Side chains at the interface of a minibinder and ribosomal protein L29

A histidine, the only one in the binding site, stood near the start of a target helix, with an isoleucine beside it and a run of small side chains and leucines farther along. The target was 50S ribosomal protein L29 from Planctomycetota, and its partner was a helical minibinder of 86 residues. All structures and effects on binding described here came from computational prediction, and none was measured in a laboratory.

Target sequence: MNLQSIPELENTRRKLSELEEAYTAAAERSFANAHIREATLTSLRELINQLKEEIARYEAHQPARREAARP

Starting binder sequence: SMEVLKTLEEAKKEFGEEVVEEFIEPAKIPVKAMDSAKEVFEFVERVSKKVAPELKRLFEAAFGYALLERGKDDPEFKRELLELIQ

Predicted complex (target, then binder):
């Protein structure tokens, strides 16, 4: 999906943070089946990567953001 | 729909009920994070290619169930879902 606005960007950043927390919780969780653990972590990682790509694409297309200003 | 429920029952027979139940709840997390049923369908198709081939039916069944569950609480999502599966 292509982000079109700052509110969409911020909502996507919030979702990304929530997904990263869910990934960490799933990675620490005990699963009875190792294949299900792999499927769970794979699905979460793929969505995390998708959101990161959407954010990166938006920022590359919108030069008003300056990532280099990080302290 | 009855087709998604039949697929879930087939997955339970193939993988065991406990294994299917263990994945249904985690599958709801990505389904809740996406904005539309179309996004979920595209996500599932893309990710199914990356999981072990023997897990593909389980993966699709769990996400199909999670889609239906979300549709119960979100009428706009349900309408979109019904349009996509016809």
């Amino acid at each position: 999906m292509n982000l079109q606005s700052i509110p969409e960007l911020e909502n996507t950043r919030r979702k990304l943070s929530e997904l990263e927390e869910a990934y960490t919780a799933a990675a620490e969780r005990s699963f009875a089946n190792a294949h299900i653990r792999e499927a769970t972590l794979t699905s979460l990682r793929e969505l995390i990567n998708q959101l990161k790509e959407e954010i990166a694409r938006y920022e590359a297309h919108q030069p008003a953001r300056r990532e280099a200003a990080r302290p | 729909s009855m087709e998604v429920l039949k697929t879930l029952e087939e997955a339970k027979k193939e993988f065991g009920e406990e294994v299917v139940e263990e994945f249904i709840e985690p599958a709801k997390i990505p389904v809740k994070a996406m904005d539309s049923a179309k996004e979920v369908f595209e996500f599932v198709e893309r990710v199914s290619k990356k999981v072990a081939p023997e897990l593909k039916r389980l993966f699709e069944a769990a996400f199909g169930y999670a889609l239906l569950e979300r549709g119960k609480d979100d009428p706009e999502f349900k309408r979109e879902l019904l349009e996509l599966i016809q």

Each variant made one change to the incumbent, the best design up to that point, which at first was the starting binder.

With the incumbent as the baseline, I29F lowered predicted affinity for the target. The isoleucine, in binder helix 2, had rested against target A22 and L44. With phenylalanine the complex could not be modelled reliably, so it was only an inference that the ring was too bulky for that space.

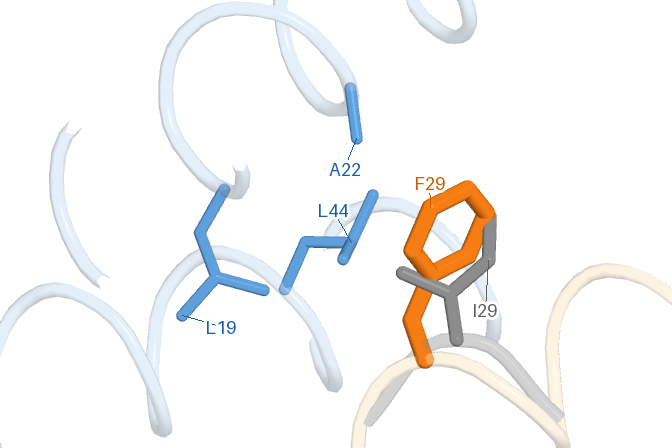
The I29F change, with the old side chain in gray, the new one in orange, and target L19, A22 and L44 in blue. Throughout, dashed lines are the polar contacts of just the one model drawn; some don't hold up in repeat predictions, and the text doesn't count them.

E22D retained about the incumbent's predicted affinity and was not kept. The glutamate in helix 2 had lain against target F31 and A32 and hydrogen-bonded to the backbone of A32 and N33. The shorter aspartate instead formed a salt bridge with target R29, while binder F63 gained contact with target S43. The new contacts apparently offset the lost ones.

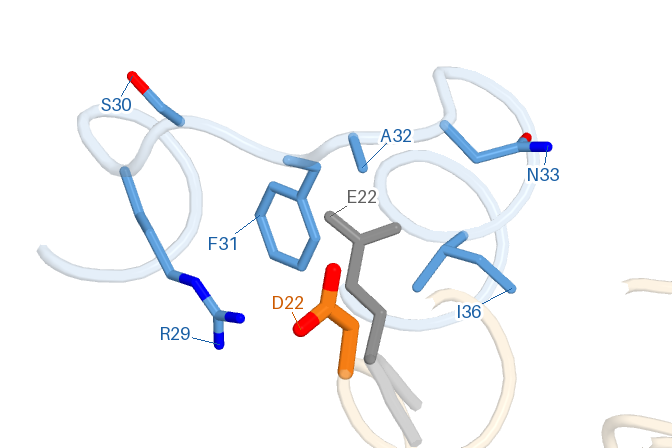
E22D beside target R29, F31, A32 and N33.

Applied to this binder, F43N was predicted to be detrimental to binding. The phenylalanine in helix 3 had covered target S43, E46 and L47. No dependable placement emerged with asparagine, which was probably too small and polar to replace the ring.

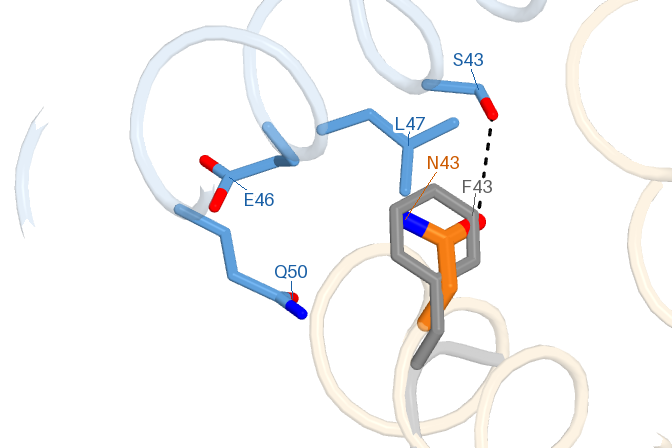
F43N with target S43, E46, L47 and Q50.

Relative to the incumbent, E22Q kept computed affinity near baseline, and the glutamate stayed. Of the original contacts with the target loop, glutamine preserved only the hydrogen bond to the A32 backbone. This suggested that a negative charge was not essential here.

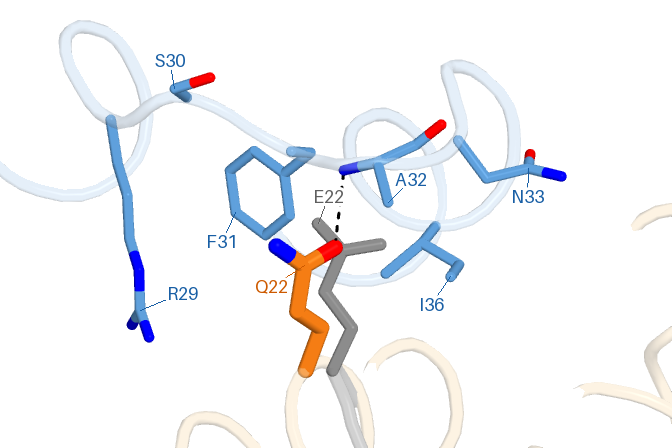
E22Q beside the target loop from R29 to N33.

For V47K, predicted affinity was greatly diminished versus the incumbent. The valine in helix 3 had touched target E46. Lysine might seem a natural partner for that glutamate, but the variant gave no trustworthy complex. Perhaps a long, charged chain could not be accommodated where the helices met.

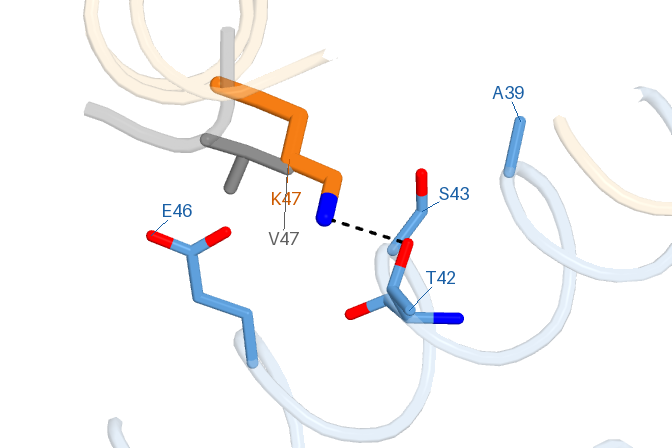
V47K with target A39, T42, S43 and E46.

F23W was predicted to be neutral for binding and was set aside. Tryptophan met the same target residues as the helix 2 phenylalanine, namely I36, A39 and T40, so the larger ring brought no new partner.

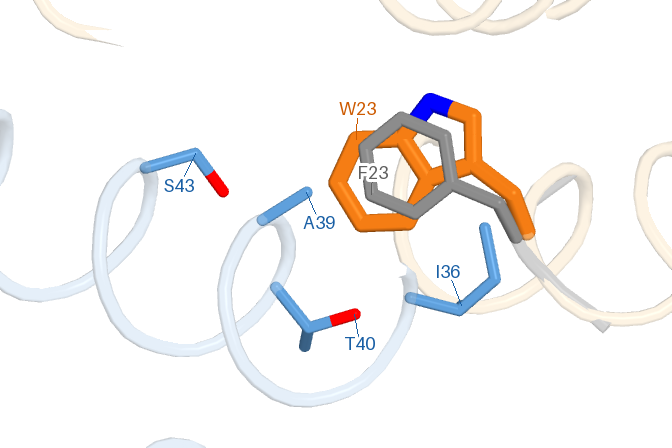
F23W with target I36, A39, T40 and S43.

Against the incumbent, F43V lowered the expected affinity. The binder could not be placed with confidence once the ring over target S43, E46 and L47 was gone. Since valine is nonpolar but short, hydrophobic character alone seemed insufficient at this position.

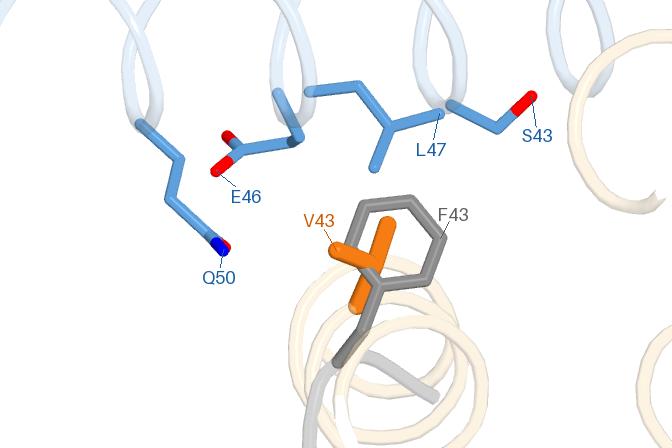
F43V near target S43, E46, L47 and Q50.

With F43Q, modelled affinity fell far below that of the incumbent. Again there was no reliable complex to inspect. Glutamine reaches farther than asparagine or valine, so the three results together pointed to a need for the broad nonpolar face that phenylalanine had laid on the target helix.

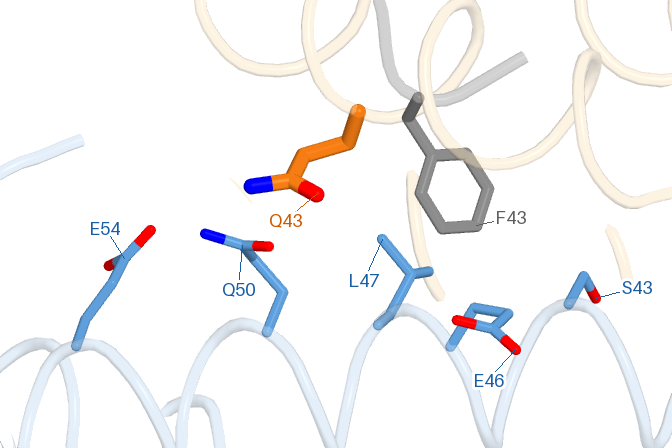
F43Q with target S43, E46, L47, Q50 and E54.

In this binder, D35I was predicted to harm binding. The aspartate, in the loop after helix 2, had formed a salt bridge with target K15. Isoleucine cannot pair with a charge, which plausibly explained the loss, although the variant's bound arrangement remained uncertain.

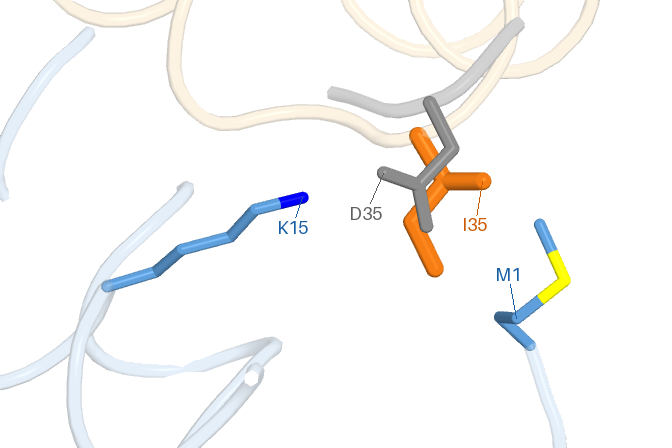
D35I with target M1 and K15.

Compared with the incumbent, F23M raised predicted affinity by a large margin and was carried forward. Methionine kept the phenylalanine's contacts with target I36 and A39 and gave up the one with T40. The contacts alone did not explain the gain. A slender, flexible chain may have settled against this helix more easily than either aromatic ring.

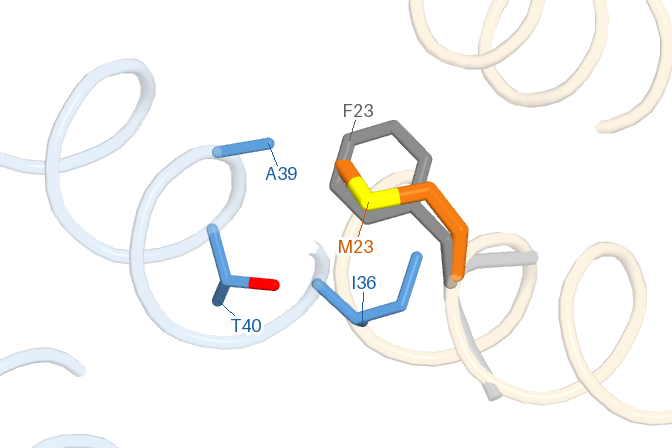
F23M beside target I36, A39 and T40.

For L55K, computed affinity dropped sharply from that of the new incumbent. The leucine, in the loop before helix 4, had leaned on target H35, and lysine did so too. Because the partner was unchanged, the cost probably came from bringing a charged group into a nonpolar contact.

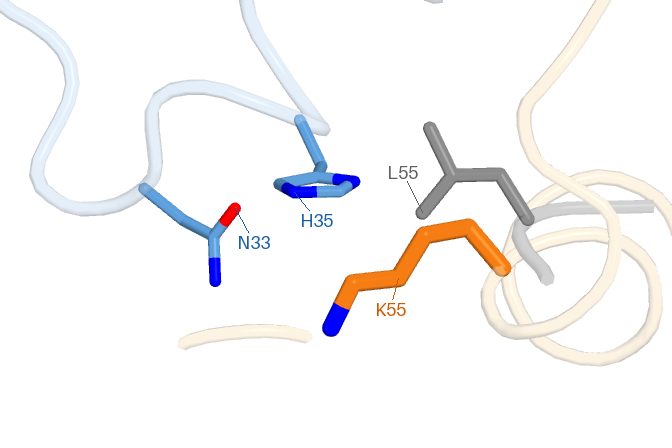
L55K with target N33 and H35.

At the same position, L55V was predicted to benefit binding, and it joined F23M in the incumbent. Valine touched target I36 as well as H35. Elsewhere, binder V19, A52 and F59 gained contacts with target N33, H35 and A39, respectively, while binder E22 and L58 lost target I36 and binder M23 lost target A39. The shorter, branched side chain seemed to let this end of the interface resettle.

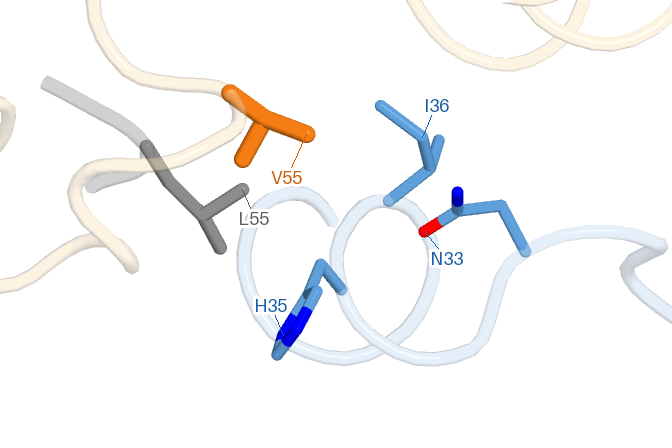
L55V with target N33, H35 and I36.

With that design as the baseline, V51W greatly lowered predicted affinity. The valine, in the loop after helix 3, had sat against target A39, and tryptophan reached both A39 and T42. Binder E22, P30 and L58 gained contacts with target R29, L44 and I36, respectively. However, binder K50 lost its packing and salt bridge with target E46, and binder A52 parted from target H35. The large ring may have wedged its neighbours out of more useful positions.

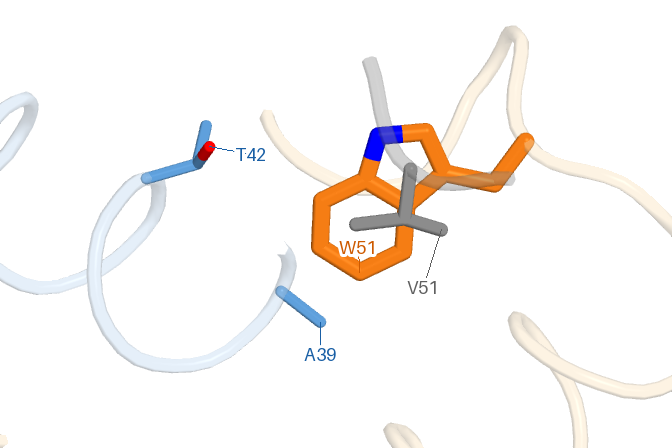
V51W beside target A39 and T42.

With P30L, modelled affinity improved over the incumbent, and the change was kept. The proline in helix 2 had only grazed target L44 and L47, whereas leucine nestled against both and against S43. Binder E18 also gained target A32 and binder L58 regained target I36, while binder V19 lost contact with that isoleucine. Leucine likely filled a nonpolar gap, and replacing a proline may also have steadied the helix.

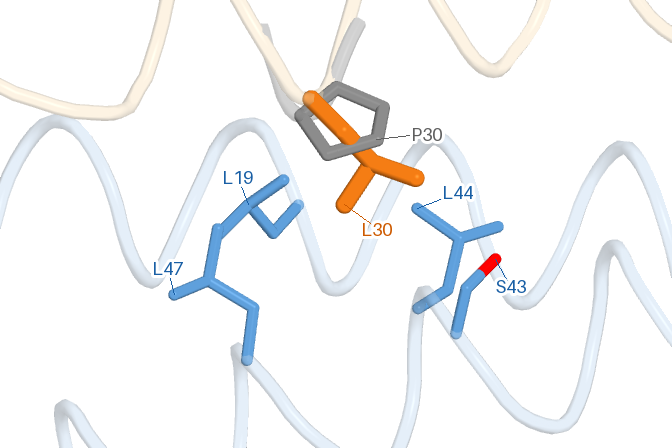
P30L with target L19, S43, L44 and L47.

Applied to this incumbent, R46W was predicted to be neutral and was not adopted. The arginine in helix 3 had made a salt bridge with target E46 and a hydrogen bond to target Q50. Tryptophan offered a hydrogen bond to E46 instead, and binder E39 came near the like charge of target E54. The contacts did not make clear why this exchange cost so little.

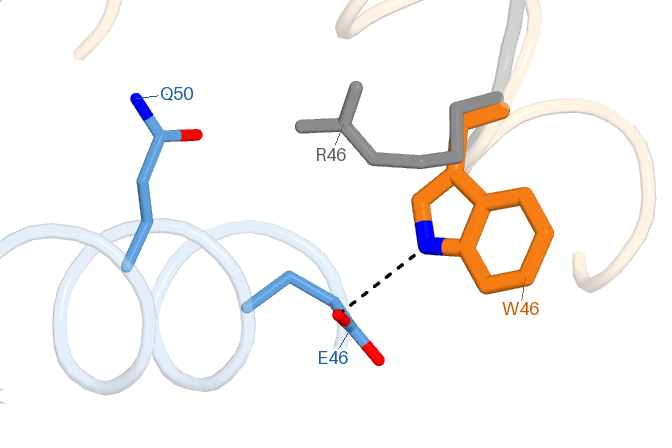
R46W with target E46 and Q50.

Set against the incumbent, V55N lowered expected affinity steeply. Asparagine stayed against target H35 and hydrogen-bonded to H35 and E38, but lost the valine's contact with I36. Binder V19 and E22 picked up target I36, and binder M23 regained target A39, while binder E18, I29 and K50 lost target A32, A22 and T42, respectively. As with lysine, a polar group seemed poorly suited here, even when it found hydrogen-bond partners.

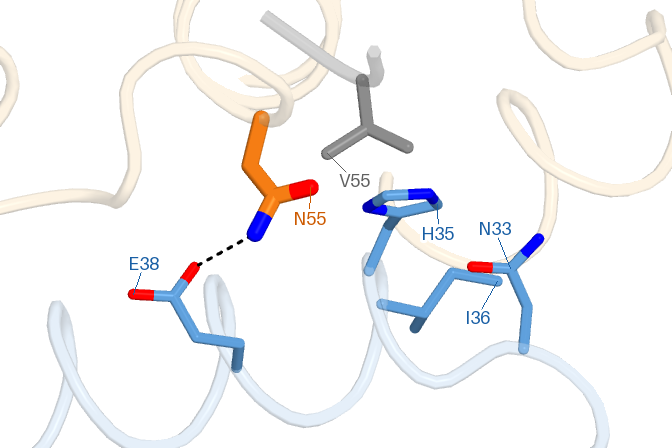
V55N with target N33, H35, I36 and E38.

The best design overall carried F23M, L55V and P30L. It was predicted to bind far better than the starting binder, and its interface was modelled with confidence.

Final binder sequence: SMEVLKTLEEAKKEFGEEVVEEMIEPAKILVKAMDSAKEVFEFVERVSKKVAPEVKRLFEAAFGYALLERGKDDPEFKRELLELIQ

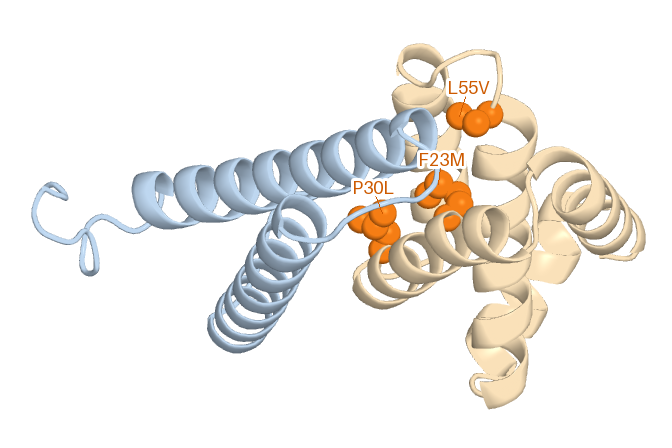
The whole final complex, with the target in pale blue, the binder in pale orange, and the changed binder side chains M23, L30 and V55 as orange spheres.

The predictions favored a binder that covered the target helix from H35 to L47 with nonpolar side chains of well-matched size. At one end, they preferred a compact valine at binder position 55 against target H35 and I36, and a flexible methionine at 23 against target I36. In the middle, valines at binder positions 47 and 51 suited the surface around target A39, S43 and E46. At the other end, they favored leucine at 30 against target S43, L44 and L47, phenylalanine at 43 over target S43, E46 and L47, and isoleucine at 29 beside target A22.

Among the polar contacts, the predictions favored keeping an aspartate at binder position 35 opposite target K15, while binder positions 22 and 46 tolerated the replacements tried. They disfavored large rings at binder positions 29 and 51, lysine at 47, charged or polar side chains at 55, and smaller or polar substitutes for the ring at 43.